# Fitting a minibinder to a DUF4240 domain

The surface covered by this binder lies near the N-terminus of a DUF4240 domain-containing protein from Armatimonas sp. It consists of helices and adjoining loops, where nonpolar side chains sit among polar and charged ones. The binder, an 84-residue miniprotein, meets it mainly with its second helix, along with nearby loops and strands.

Target sequence: MTREEFWQHIETTRLAAKNDPDAQCKQLKKYLKTLPDDELISFHTHFDALYAPTYRNDLWGAAYIINGGCSDDCFDYFRAWLIGRGQAAYEAALVSPDSLADVAEEEDCEQEELLSIAIGVWLKRHKKDWSDLEKDSPFPSTPNSDPGPAEWEEDDEESLTRLYPRLYEKFW

Starting binder sequence: GIEEQKKELLEIAEKIEKAAKKVKGTSSEYDKVFDVQVMADEIKSGEEEVVLNAKEIPATPENFAKAKEQFEALLKELEEKLAQ

Structure prediction before any mutation:
Amino acid sequence: MTREEFWQHIETTRLAAKNDPDAQCKQLKKYLKTLPDDELISFHTHFDALYAPTYRNDLWGAAYIINGGCSDDCFDYFRAWLIGRGQAAYEAALVSPDSLADVAEEEDCEQEELLSIAIGVWLKRHKKDWSDLEKDSPFPSTPNSDPGPAEWEEDDEESLTRLYPRLYEKFW
Amino acid sequence: GIEEQKKELLEIAEKIEKAAKKVKGTSSEYDKVFDVQVMADEIKSGEEEVVLNAKEIPATPENFAKAKEQFEALLKELEEKLAQ
Repeated sequence: MTREEFWQHIETTRLAAKNDPDAQCKQLKKYLKTLPDDELISFHTHFDALYAPTYRNDLWGAAYIINGGCSDDCFDYFRAWLIGRGQAAYEAALVSPDSLADVAEEEDCEQEELLSIAIGVWLKRHKKDWSDLEKDSPFPSTPNSDPGPAEWEEDDEESLTRLYPRLYEKFW
Repeated sequence: GIEEQKKELLEIAEKIEKAAKKVKGTSSEYDKVFDVQVMADEIKSGEEEVVLNAKEIPATPENFAKAKEQFEALLKELEEKLAQ
């Protein structure tokens, strides 16, 4: 599976699901169940590679505004949601997190299932559970890197309006 | 009419799914089979818009004719592999 093919699957399912993250995952899972193991692994490999660079404090500030607060788990699910919005939204957000004002319509921009959707299909197919992956996993898992400086502060109108003017106006 | 086009697309989609189960496909072929499955489900649900080539388009006779050309090309490709 190429990177372009990965993004096409995300876009096709997003459009067919009418932007509903849960419906998108239902369609993705139906597709992933038809793939051989090497394509399942390839899907998650692309996801992992796209997911790792989103561990950034500036994206966390956007998530904080959209969701009205954002724990570590909330941010993990938000980063998956971002990938689920498609290549254009993903690339725009990496350049300017405030661009998410164009695609975030409701609170709770989270898509937990996407984090492990290909892994889940593989586990069920092979009659295994998550403990079987602890020692020997065919799926990459890139650890979080340095998220960079936190230039925003919780409940700080000055920093939030300066850094995220569009998101702040839309959600707060 | 459009109901006959929908019936034809669903019939071609079923042939594609059956052929795809018998062929060791390329990544591109799995992608195309998936797109066929998505549109078939949208047709069965009576959606006013369908997804073709990662774009949302109206469910019109013109757009279904375009989809049919792509479905038939994929089916031909898969059937040629089965004949080998």

Nothing here is measured: both the structures and the effect of each mutation on binding come from computation. Each candidate adds one mutation to the best design so far and is compared with that design.

## The two ends of the contact helix

The first candidate carries E42Q, at a position in the binder's second helix where glutamate only grazes target A16. The mutation is expected to enhance affinity and is carried forward. Glutamine makes the same marginal contact, so contacts do not explain the gain. The target is rich in acidic residues, and shedding a negative charge may ease repulsion.

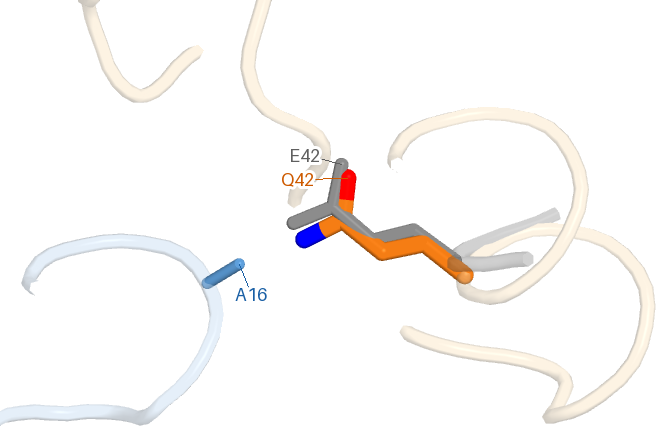
Binder mutation E42Q beside target A16, with the old side chain in gray, the new one in orange and target residues in blue. Dashes in these pictures mark polar contacts in a single prediction; only those that persist from model to model count as bonds in the text.

At the other end of the helix, S27R replaces a serine that hydrogen bonds to target E5. The predicted effect is neutral, and serine stays. Arginine forms salt bridges with target E5 and E39 and lies against M1 and L35, while binder D31 gains contact with target Y31. However, binder Y30 loses its packing on target L35, P36 and E39, so gains and losses may cancel.

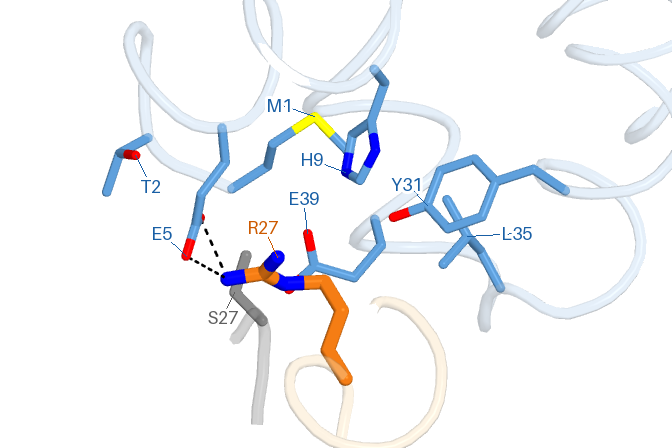
Binder mutation S27R with target M1, E5, L35 and E39.

Q42W puts tryptophan where the binder's glutamine brushes target A16. This candidate is predicted to bind far more weakly and is discarded. The model cannot place it on the target with confidence, leaving no reliable contacts to interpret.

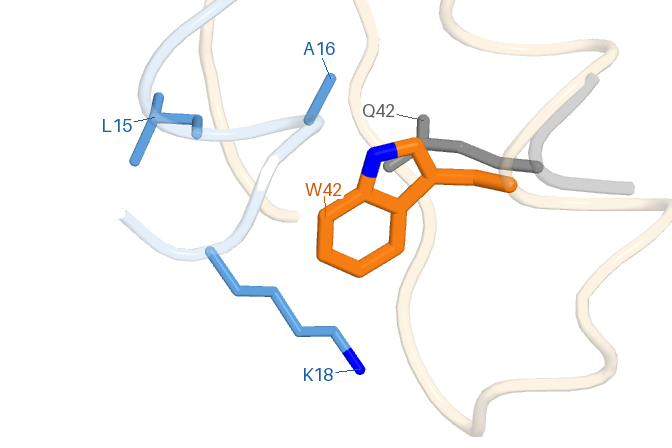
Binder mutation Q42W near target L15, A16 and K18.

S27N exchanges the binder serine bonded to target E5 for a somewhat larger polar residue. The change is predicted to be harmful, so serine remains. Asparagine hydrogen bonds to target E39 instead and packs against it, while binder Y30 loses that contact. Unlike arginine, it gives up E5, which may account for the difference.

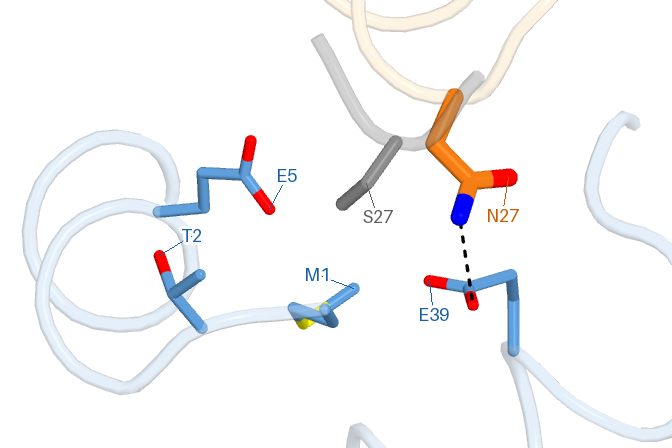
Binder mutation S27N with target M1, T2, E5 and E39.

Y30F removes the hydroxyl from the binder tyrosine that rests on target L35, P36 and E39. It is expected to reduce affinity and is not kept. Phenylalanine leaves that patch and only skims target Y31, and binder S27 loses its bond to target E5. The hydroxyl may help position the ring at this partly polar site.

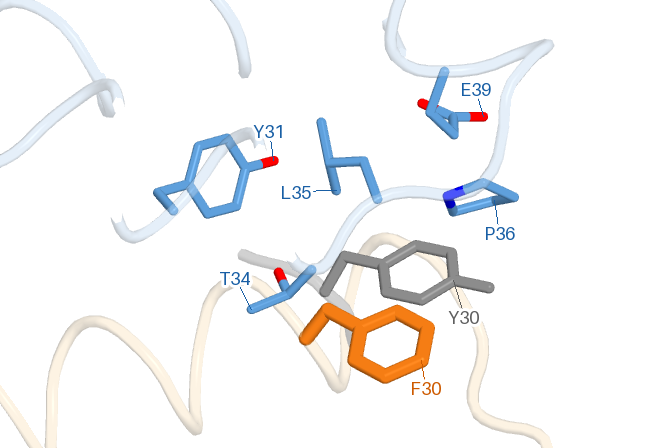
Binder mutation Y30F with target Y31, L35, P36 and E39.

With Q42V, a small branched residue takes over from the binder glutamine at the edge of target A16. Weaker binding is predicted, and glutamine is retained. Again the binder has no dependable placement. Taken together, the variants suggest that this position prefers a neutral, polar residue that sits well in a helix.

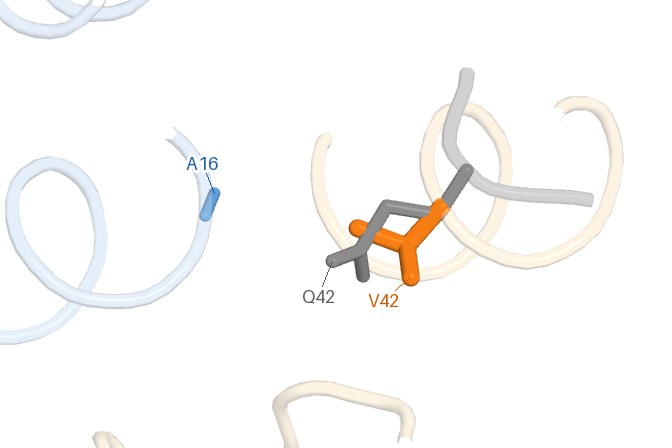
Binder mutation Q42V beside target A16.

## The central face and its margins

V51D alters the binder's first strand, where valine nestles against target T12, L15 and A16. It is expected to reduce affinity sharply and is dropped. No convincing bound arrangement emerges. A likely reason is that a carboxylate on this largely nonpolar patch would lose water without gaining a charged partner.

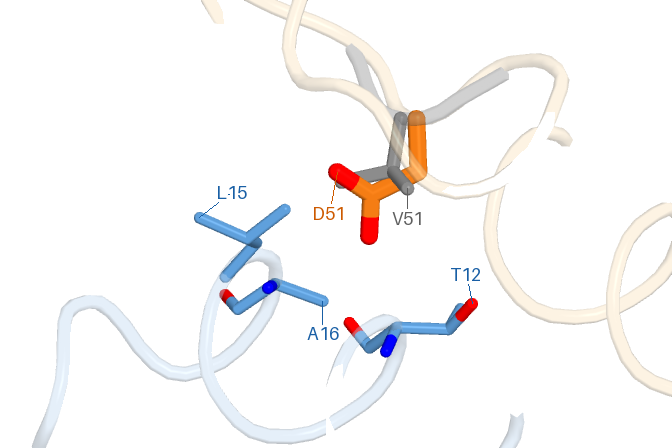
Binder mutation V51D, overlaid on the earlier design's pose, with target T12, L15 and A16.

Back on the helix, D35N converts a binder aspartate in glancing contact with target T12 to its amide. This candidate is predicted to bind more tightly and becomes the best design so far. The contact remains marginal and offers no explanation. As with E42Q, removing a negative charge while preserving shape and polarity may suit an acidic target.

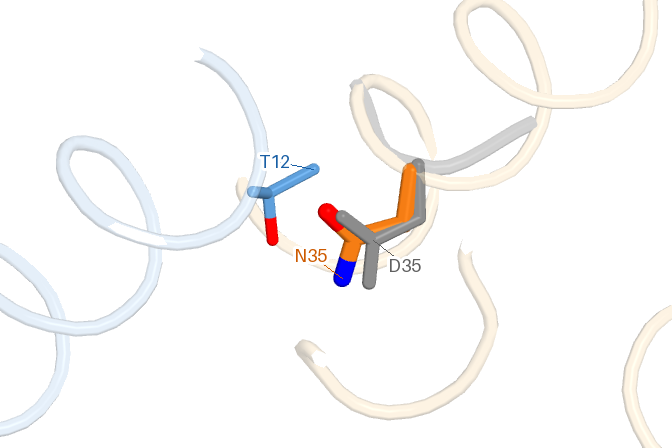
Binder mutation D35N beside target T12.

D31L replaces a binder aspartate that both hydrogen bonds to and packs against target H9. The mutation is predicted to be helpful and joins E42Q and D35N. Leucine cannot make the hydrogen bond, but it spreads across target E5, Q8 and H9. Polar side chains have carbon surfaces too, and covering these, with no negative charge next to E5, probably outweighs the lost bond.

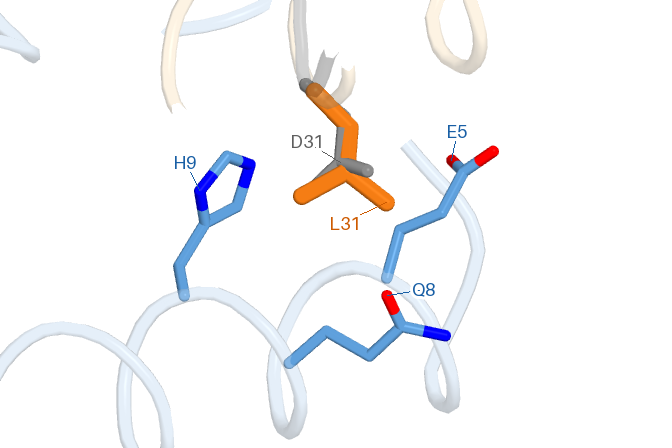
Binder mutation D31L with target E5, Q8 and H9.

In the binder's second strand, E56V changes a glutamate that leans on target L15. Predicted affinity is about the same, so the mutation is not adopted. Valine also packs on L15, suggesting that either side chain supplies enough carbon surface. Elsewhere, binder S27 trades its bond to target E5 for bonds to E39 and the backbone of M1.

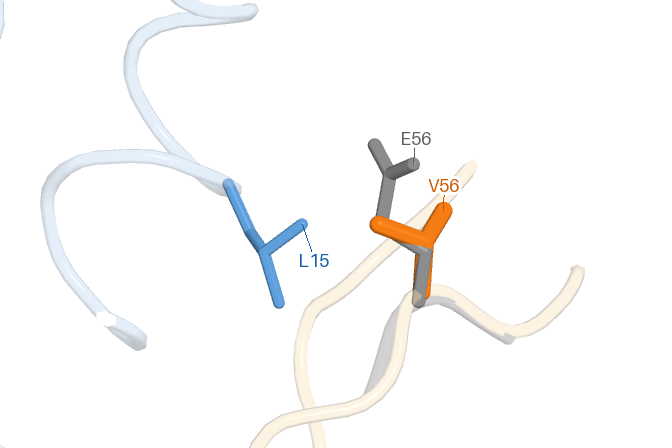
Binder mutation E56V beside target L15.

D41S shortens the binder helix residue that forms a salt bridge with target K30. The change is predicted to be harmless but brings no gain, and aspartate stays. Serine makes no lasting contact with the target. The bridge therefore seems to contribute little, as is common for ion pairs exposed to water.

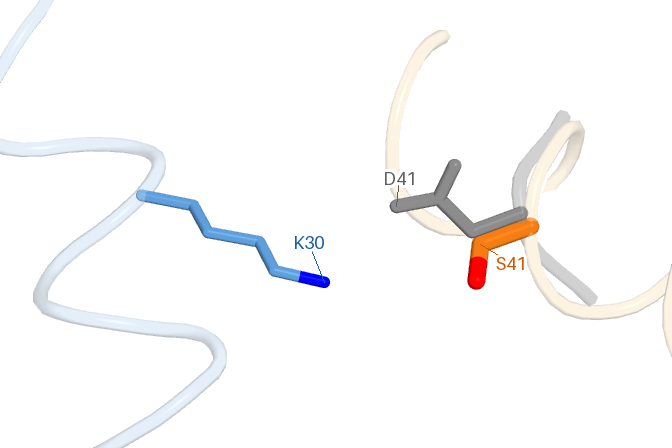
Binder mutation D41S near target K30.

## Along the helix's packing face

L31F enlarges the binder leucine that covers target E5, Q8 and H9. It is expected to reduce affinity, so leucine is kept. Phenylalanine holds Q8 and H9 but loses E5, and binder V51 slips off target A16. New hydrogen bonds, from binder S27 to target E39 and binder N35 to target T12, do not compensate, nor does binder A54 reaching target Q8. The ring may be too bulky to let the binder sit as before.

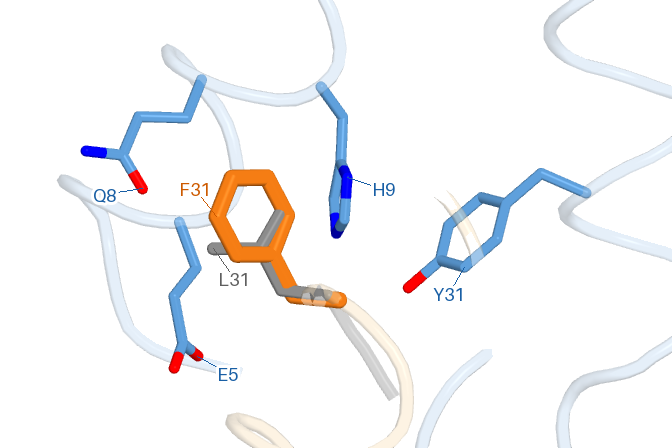
Binder mutation L31F with target E5, Q8, H9 and Y31.

F34Q substitutes a polar side chain for the binder ring lodged among target H9, T12, T13 and Y31. Little change in affinity is predicted, and phenylalanine remains the best choice so far. Glutamine loses the threonines but still packs on H9 and Y31, and it adds a hydrogen bond to H9. That bond may offset the lost packing.

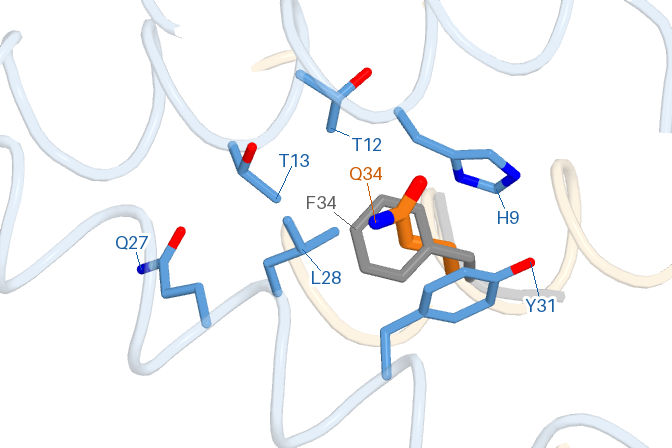
Binder mutation F34Q with target H9, T12, T13 and Y31.

S27Y brings an aromatic ring to the binder position where serine bonds to target E5. The candidate is predicted to bind much more weakly and is set aside. Tyrosine packs on target M1 and E39, but the bond to E5 disappears, as does the contact between binder L31 and E5. Both substitutions predicted to be harmful here abandon E5, and the bulky ring may also disturb its neighbors.

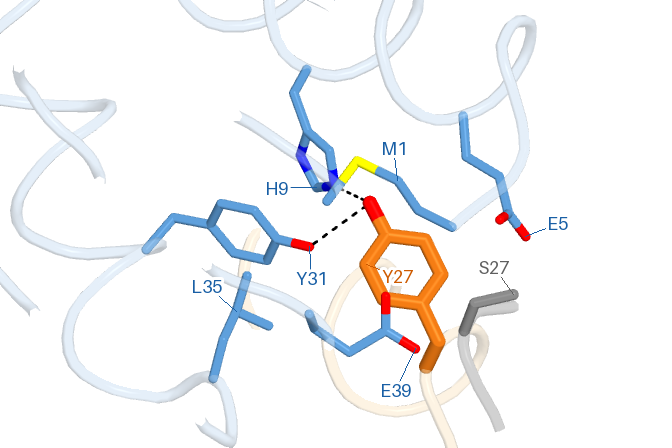
Binder mutation S27Y with target M1, E5, L35 and E39.

F34I places a branched aliphatic residue where the binder's phenylalanine touches target H9, T12, T13 and Y31. It is expected to enhance affinity and is carried forward. Isoleucine keeps H9 and Y31, gives up the threonines and reaches target L35. Neither phenylalanine nor glutamine packs on L35, so this nonpolar contact is a plausible source of the gain.

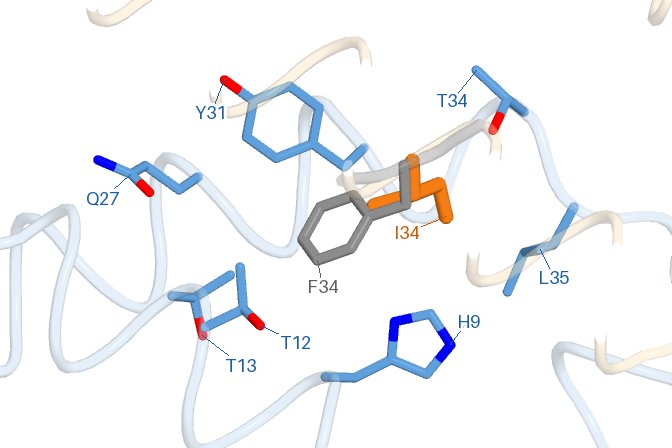
Binder mutation F34I with target H9, T12, T13, Y31 and L35.

N35F changes the binder asparagine that now lightly touches target Q8 and T12. It is predicted to be very harmful, and asparagine stays. Phenylalanine packs on both residues and binder A54 gains contact with target Q8, but the backbone hydrogen bond between binder S28 and target E5 is lost. The ring may wedge the helices apart, in which case more local contact means a poorer overall fit.

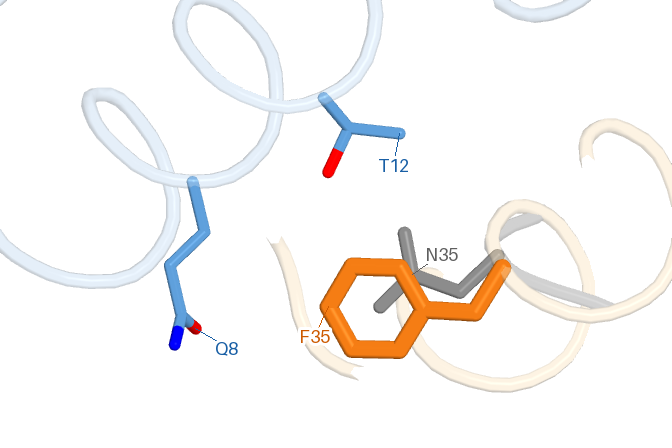
Binder mutation N35F with target Q8 and T12.

V38T swaps a methyl group for a hydroxyl on the binder valine that packs against target T12 and Y31. A large loss of affinity is predicted, so valine is retained. Threonine keeps both contacts and even hydrogen bonds to Y31. Yet binder I34 separates from target H9, binder Q37 from target Y31, and binder V51 from target A16. Accommodating a polar group here apparently loosens the surrounding packing.

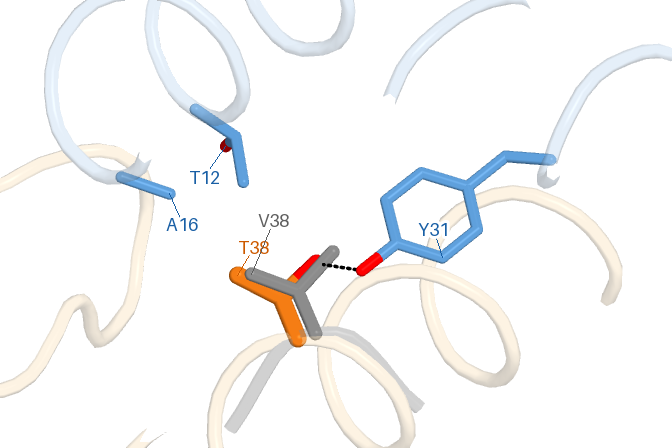
Binder mutation V38T with target T12, A16 and Y31.

## The assembled interface

The best design overall is D31L/F34I/D35N/E42Q. It is predicted to bind far more tightly than the starting design, and its interface is modelled with confidence.

Final binder sequence: GIEEQKKELLEIAEKIEKAAKKVKGTSSEYLKVINVQVMADQIKSGEEEVVLNAKEIPATPENFAKAKEQFEALLKELEEKLAQ

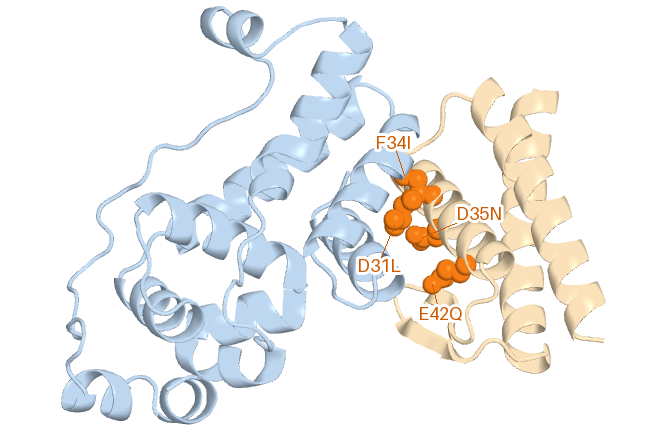
The final complex, with the target in pale blue, the binder in pale orange and the side chains that differ from the start as orange spheres.

The predictions favor a center of medium-sized aliphatic side chains. Binder L31 covers target E5, Q8 and H9, and binder I34 fits against target H9, Y31 and L35. Binder V38 rests on target T12 and Y31, and binder V51 on target T12, L15 and A16.

At the margins, they favor binder Y30 on target L35, P36 and E39, a residue at binder position 27 that can engage target E5, and neutral amides at binder positions 35 and 42. Binder positions 41 and 56 appear more tolerant.

The changes to avoid, by these predictions, are aromatic rings at binder positions 27, 31, 35 and 42, asparagine at 27, valine at 42, loss of the hydroxyl at 30, and polar or charged replacements for the valines at 38 and 51. On this surface, a new hydrogen bond or contact seems to help only when the surrounding packing survives.